User: A lysine just ahead of three consecutive prolines marks this site on a response regulatory domain-containing protein from Archangiaceae. The binder is an antibody Fv, numbered sequentially along each chain.

Target: MVEDNEDIREGLTDLLESEGYSVVGTASAEDGLARLRTEVFHLVITDYMLPGENGGWMLEQAEREQRLRDTPAVMITAHPRVKPPPGVRLVHKPLDIDDFLRLVDHSVRPPPRAVGA

Starting Fv: VH: QVQLQQSGAELMKPGASVKISCKATGYTFTKYEVAWVKQRPGHGLEWIGEIYAGNGNTNYNEKFKGKATFTADTSSNTAYMQLSSLTSEDSAVYYCARSQRFELAYHYWGQGTTLTVSS VL: DIQMTQTTSSLSASLGDRVTISCRASQDILRNLNWYQQKPDGTVKLLIYYSKHLESGVPSRFSGSGSGTDYSLTISNLEQEDIATYFCQQDIYKPETFGGGTKLEIK

How do the two meet?

Reply: All structures and outcomes here are computed estimates, with no measurement behind them. That lysine, target Lys83, forms salt bridges with heavy-chain Glu33 and Glu50. Heavy-chain CDR3 lies against the target helix carrying Glu60, while the light chain covers loops around target Met49 and Val82.

User: Heavy-chain Lys31, in CDR1, has no consistent contact with the target. What does K31W do?

Reply: The modelled interaction gets much weaker, and no reliable binding arrangement emerges. The starting contacts do not explain this.

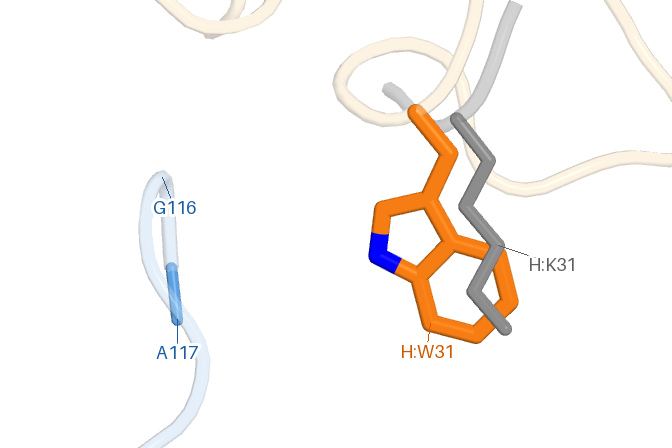
Heavy-chain K31W near target Gly116 and Ala117, with the old side chain gray, the new one orange and target residues blue. In every panel, a dashed line is a polar contact in that particular model; a bond that most other predictions lack is treated as absent in the text.

User: Heavy-chain Arg101, in CDR3, has a salt bridge to target Glu63 and a backbone hydrogen bond to Glu60. What about R101N?

Reply: It is predicted to be very damaging, leaving the complex poorly defined. Short, neutral asparagine probably cannot replace arginine's reach and charge beside this acidic helix.

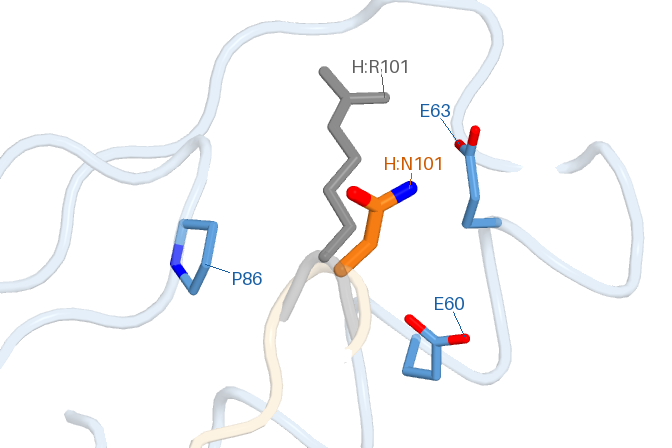
Heavy-chain R101N with target Glu60, Glu63 and Pro86.

User: Light-chain Arg31, in CDR1, hydrogen-bonds to the backbone of target Leu50, Pro51 and Gly52. How does R31V fare?

Reply: It is predicted to impair binding severely, and the Fv has no dependable placement. Arginine can donate hydrogen bonds to several backbone carbonyls at once, which valine's side chain cannot do.

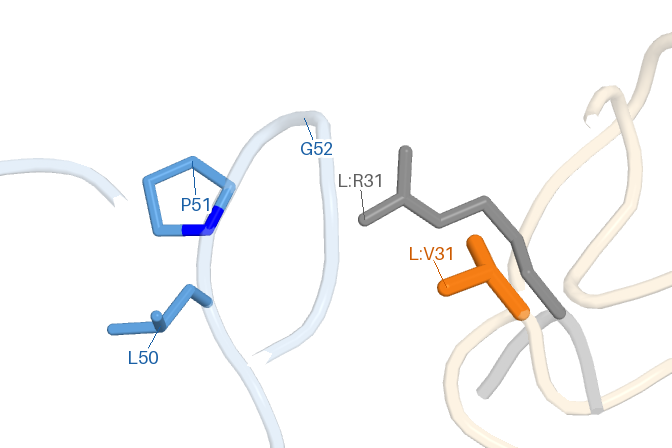
Light-chain R31V with target Leu50, Pro51 and Gly52.

User: Heavy-chain Phe102, in CDR3, rests against target Gly56, Leu59, Glu60, Glu63, Leu68 and Val88, with a backbone hydrogen bond to Glu60. What happens with F102N?

Reply: The modelled interaction becomes far weaker, with no trustworthy structure. A small amide is probably a poor substitute for a ring in this partly hydrophobic pocket.

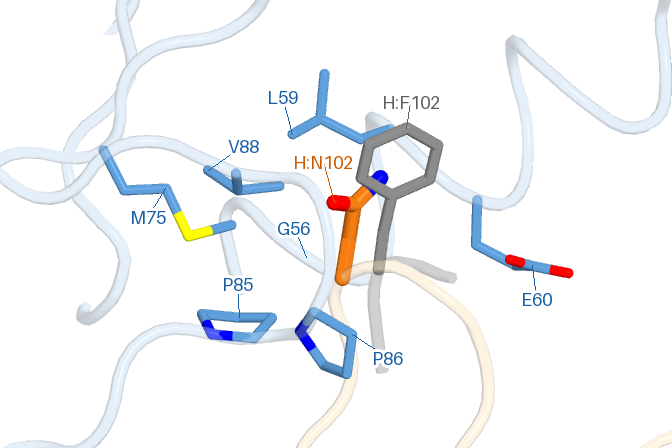
Heavy-chain F102N with target Leu59, Glu60, Met75 and Val88.

User: Would heavy-chain F102I, which stays hydrophobic, suit the same pocket?

Reply: This mutant is also predicted to impair binding greatly, and its placement is uncertain. Branched isoleucine lacks the ring's flat face, so shape seems to matter too.

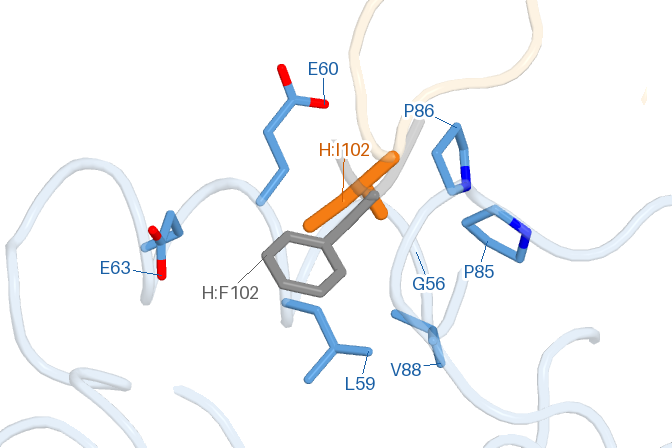
Heavy-chain F102I with target Gly56, Leu59, Glu60 and Val88.

User: And heavy-chain F102S, replacing that ring with serine?

Reply: The change is predicted to be highly damaging. No clear complex results, plausibly because serine leaves most of the pocket empty.

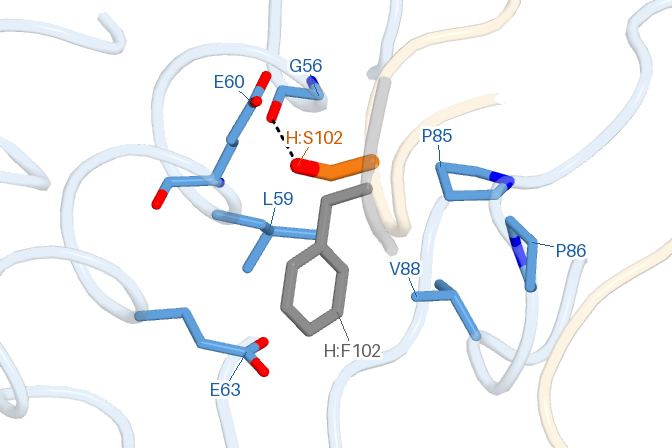
Heavy-chain F102S with target Leu59, Glu60, Glu63 and Val88.

User: Heavy-chain Leu104, further along CDR3, leans on target Pro85. What does L104N do?

Reply: The modelled interaction gets stronger, and this mutant becomes the current lead. Asn104 only grazes target Tyr48 and the stretch from Lys83 to Pro86. Heavy-chain Trp47 gains contact with Lys83, which loses its salt bridge to heavy-chain Glu33 and its packing with light-chain Lys94. Heavy-chain Tyr52 leaves target Pro86. A polar amide may suit the loop's backbone, though these contacts hardly explain the gain.

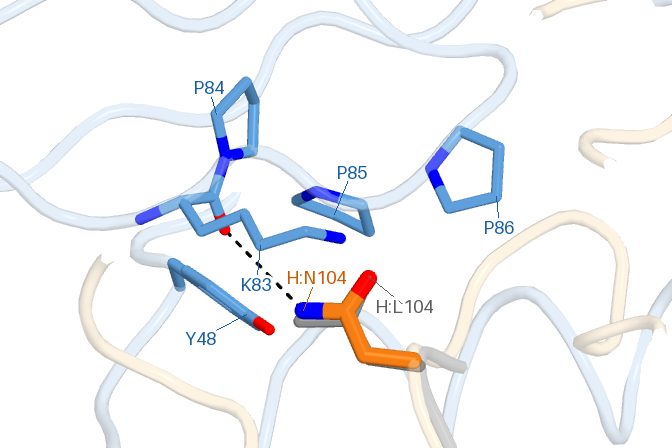
Heavy-chain L104N with target Tyr48, Lys83, Pro84, Pro85 and Pro86.

User: In the current lead, heavy-chain Phe102 also reaches target Gly87. How does F102L compare?

Reply: It is predicted to impair binding heavily, giving no credible arrangement. Like isoleucine, leucine probably cannot reproduce the ring's fit.

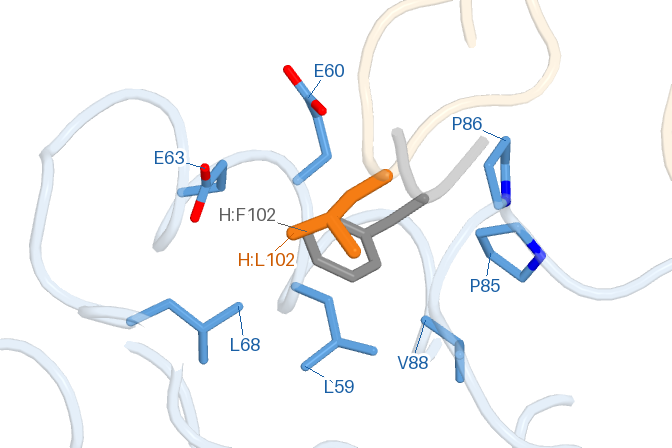
Heavy-chain F102L with target Leu59, Glu63, Leu68 and Val88.

User: Heavy-chain Arg101 still holds target Glu60 and Glu63, and light-chain Leu30, in CDR1, touches target Met49 and His79. What about heavy-chain R101W + light-chain L30R?

Reply: Together they are predicted to be very damaging, and the interface is unresolved. One removes a salt bridge and the other puts charge at a hydrophobic contact, but their effects cannot be separated.

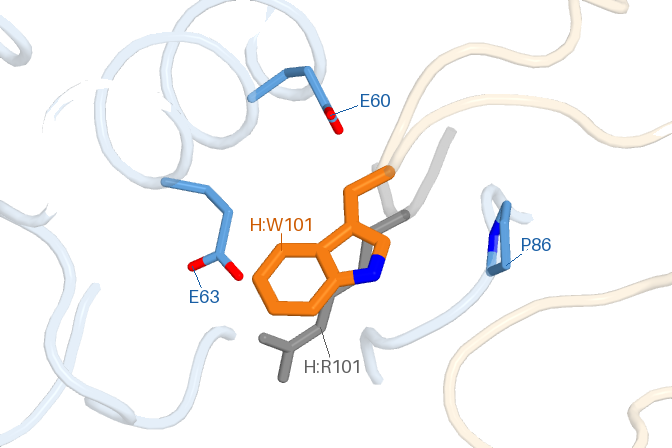
Heavy-chain R101W, laid onto the earlier design's pose, with target Glu60, Glu63 and Pro86.

User: Light-chain Ile92, in CDR3, nestles against target Tyr48, Met49 and Val82 and shares a backbone hydrogen bond with Lys83. What does I92D do?

Reply: The modelled interaction gets much weaker, with no reliable pose. Burying a carboxylate against this hydrophobic patch is likely costly.

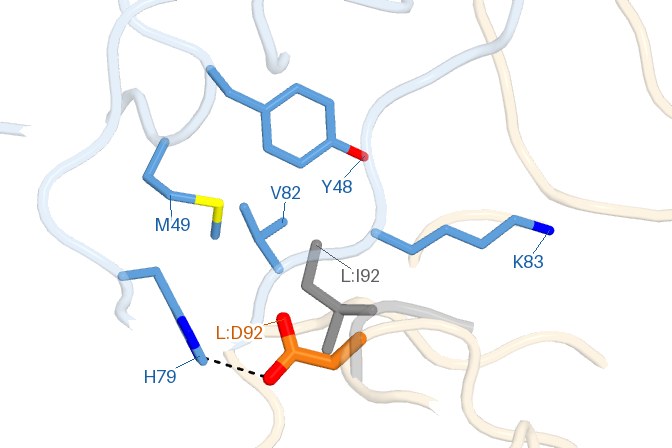
Light-chain I92D with target Tyr48, Met49, Val82 and Lys83.

User: What if heavy-chain F102W puts a larger ring against target Leu59, Leu68 and Val88?

Reply: That is predicted to impair binding sharply, and the complex is again ill-defined. The double ring may be too bulky for the pocket.

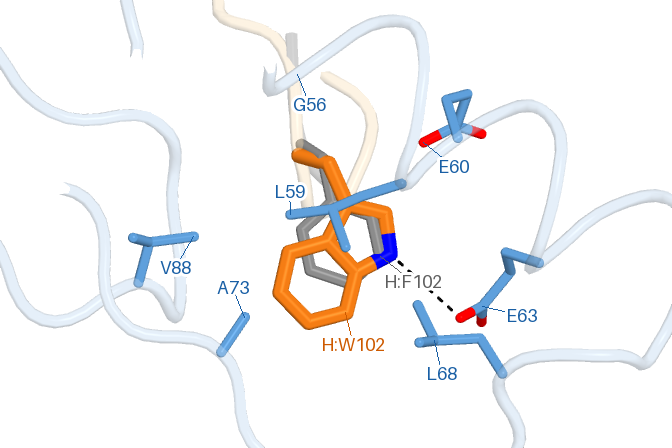
Heavy-chain F102W with target Leu59, Leu68, Ala73 and Val88.

User: Heavy-chain Phe102 occupies that pocket, while light-chain Lys94, in CDR3, just brushes target Arg81 and Lys83. How does heavy-chain F102Y + light-chain K94W fare?

Reply: The pair is predicted to be advantageous and joins L104N in the current lead. Tyr102 keeps all of phenylalanine's contacts. Trp94 lies against target Arg81 and Lys83 and hydrogen-bonds to the backbone of Arg81 and Val82, while light-chain Tyr93 loses contact with Arg81. Heavy-chain Arg101 gains a backbone bond to target Gly87. Keeping a six-membered ring and removing a positive charge beside two basic residues both seem favorable, but neither change can be credited alone.

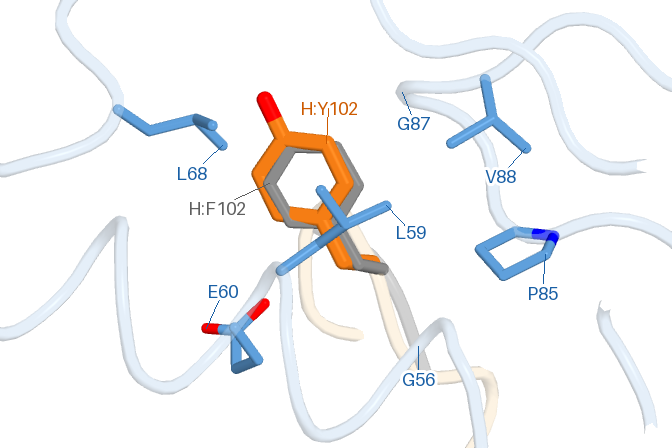
Heavy-chain F102Y with target Gly56, Leu59, Glu60, Leu68 and Val88.

User: Light-chain Tyr50, in CDR2, touches target Asn54 and hydrogen-bonds to the Gly52 backbone. What about Y50R?

Reply: The modelled interaction gets weaker. Arg50 keeps the Asn54 contact and forms a salt bridge with target Glu53, but the Gly52 bond goes. Heavy-chain Arg101 and Tyr102 both lose target Gly87, and Tyr102 loses Gly56. The new charge pair apparently does not repay those losses.

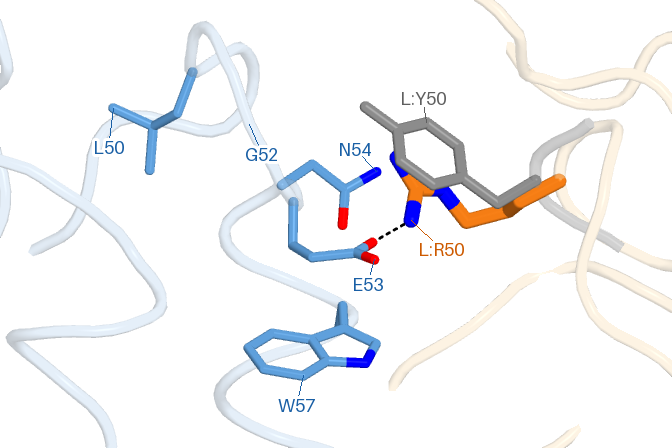
Light-chain Y50R with target Gly52, Glu53, Asn54 and Trp57.

User: Light-chain Ile92 still covers target Tyr48, Met49 and Val82. Does I92D behave differently in the current lead?

Reply: It is still predicted to be damaging, though less severely. Asp92 keeps the backbone bond to target Lys83 but none of the packing, and light-chain Arg31 loses its bonds to target Pro51 and Gly52. Light-chain Asn32 gains a hydrogen bond to target Tyr48, yet that seems a poor trade for hydrophobic cover.

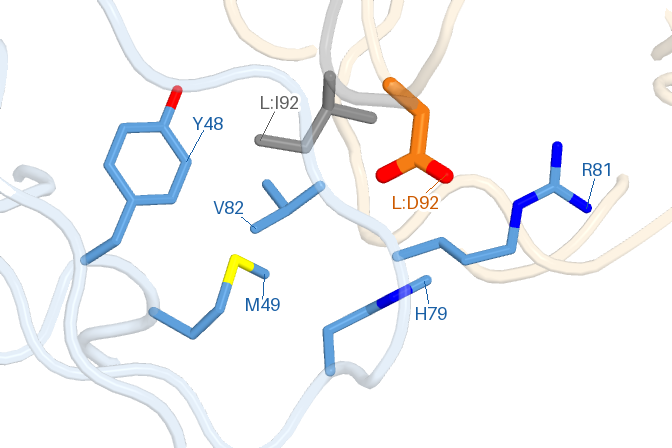
Light-chain I92D with target Tyr48, Met49, Arg81 and Val82.

User: Heavy-chain Glu103, in CDR3, touches target Gly56 and Glu60, placing two negative charges close together. What does E103L do?

Reply: It is predicted to improve binding greatly and is carried into the current lead. Leu103 keeps both contacts and adds target Trp57. Heavy-chain Glu33 regains its salt bridge to target Lys83, while heavy-chain Arg101 trades its bridge to target Glu63 for packing. Relieving repulsion and offering tryptophan a hydrophobic neighbor probably both contribute.

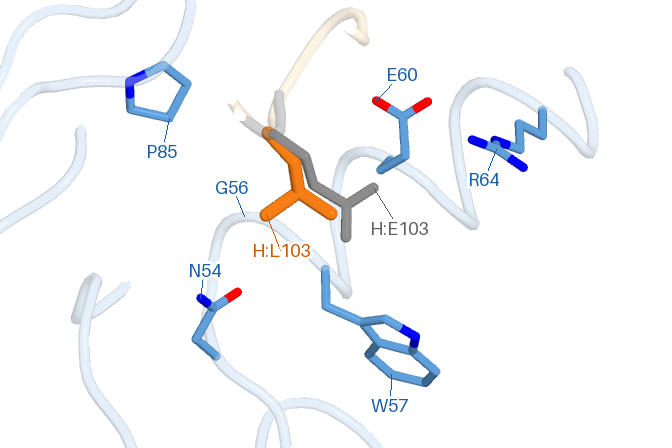
Heavy-chain E103L with target Gly56, Trp57, Glu60 and Arg64.

User: Heavy-chain Asn104 now touches target Lys83 and hydrogen-bonds to the Pro84 backbone. And N104V?

Reply: The modelled interaction gets far weaker. Val104 still touches Lys83, but the hydrogen bond disappears, as does heavy-chain Glu33's salt bridge. With leucine also behind asparagine, this position seems to prefer a polar partner for the backbone.

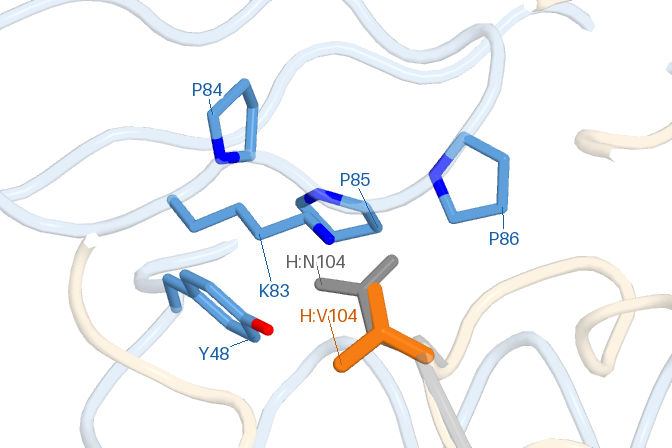
Heavy-chain N104V with target Lys83, Pro84, Pro85 and Pro86.

User: Light-chain Trp94 now rests only on target Lys83. What about W94L?

Reply: It is predicted to be tolerated, with about the same outcome, so the current lead keeps tryptophan. Leu94 also rests on Lys83, although light-chain Glu96 stops packing there. An aromatic ring appears unnecessary for this contact.

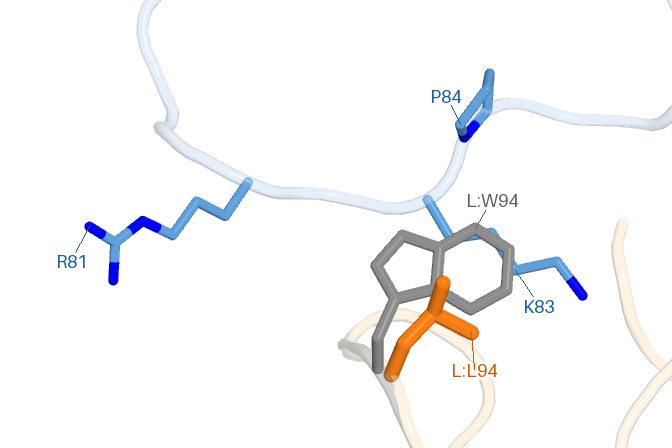
Light-chain W94L with target Arg81, Lys83 and Pro84.

User: Which design comes out best, and what does this target want?

Reply: The best carries heavy-chain F102Y+E103L+L104N and light-chain K94W. Its modelled interaction is much stronger than at the start, and its interface is predicted with confidence.

Final Fv: VH: QVQLQQSGAELMKPGASVKISCKATGYTFTKYEVAWVKQRPGHGLEWIGEIYAGNGNTNYNEKFKGKATFTADTSSNTAYMQLSSLTSEDSAVYYCARSQRYLNAYHYWGQGTTLTVSS VL: DIQMTQTTSSLSASLGDRVTISCRASQDILRNLNWYQQKPDGTVKLLIYYSKHLESGVPSRFSGSGSGTDYSLTISNLEQEDIATYFCQQDIYWPETFGGGTKLEIK

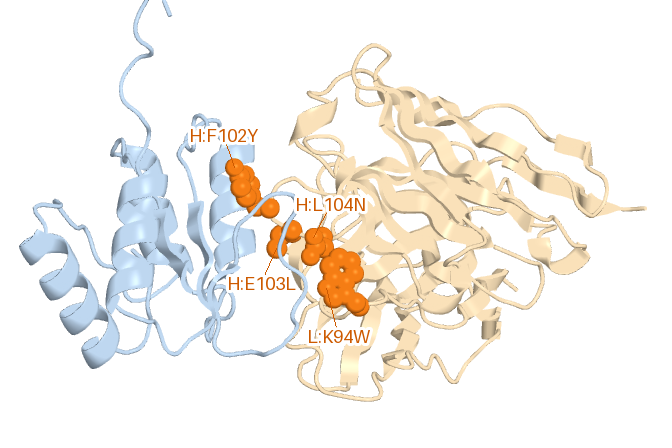
The whole final complex, with the target pale blue, the binder pale orange and side chains that differ from the start as orange spheres.

Reply: The predictions favor a heavy-chain CDR3 with arginine at 101 beside the acidic helix, phenylalanine or tyrosine at 102 in the pocket, leucine at 103 against target Trp57, and asparagine at 104 for the target Pro84 backbone.

On the light chain, they favor Arg31 and Tyr50 along the target's Leu50 to Asn54 loop, Ile92 on the hydrophobic patch, and either tryptophan or leucine at 94. Target Lys83 sits among acidic partners, heavy-chain Glu33 and Glu50 and light-chain Glu96, though none is tested by a change. Heavy-chain Lys31, which pairs with target Asp70 in the final model, is also worth keeping.

The predictions argue against small, aliphatic or oversized side chains at heavy-chain 102, aliphatic ones at heavy-chain 104, and negative charge at heavy-chain 103 or light-chain 92.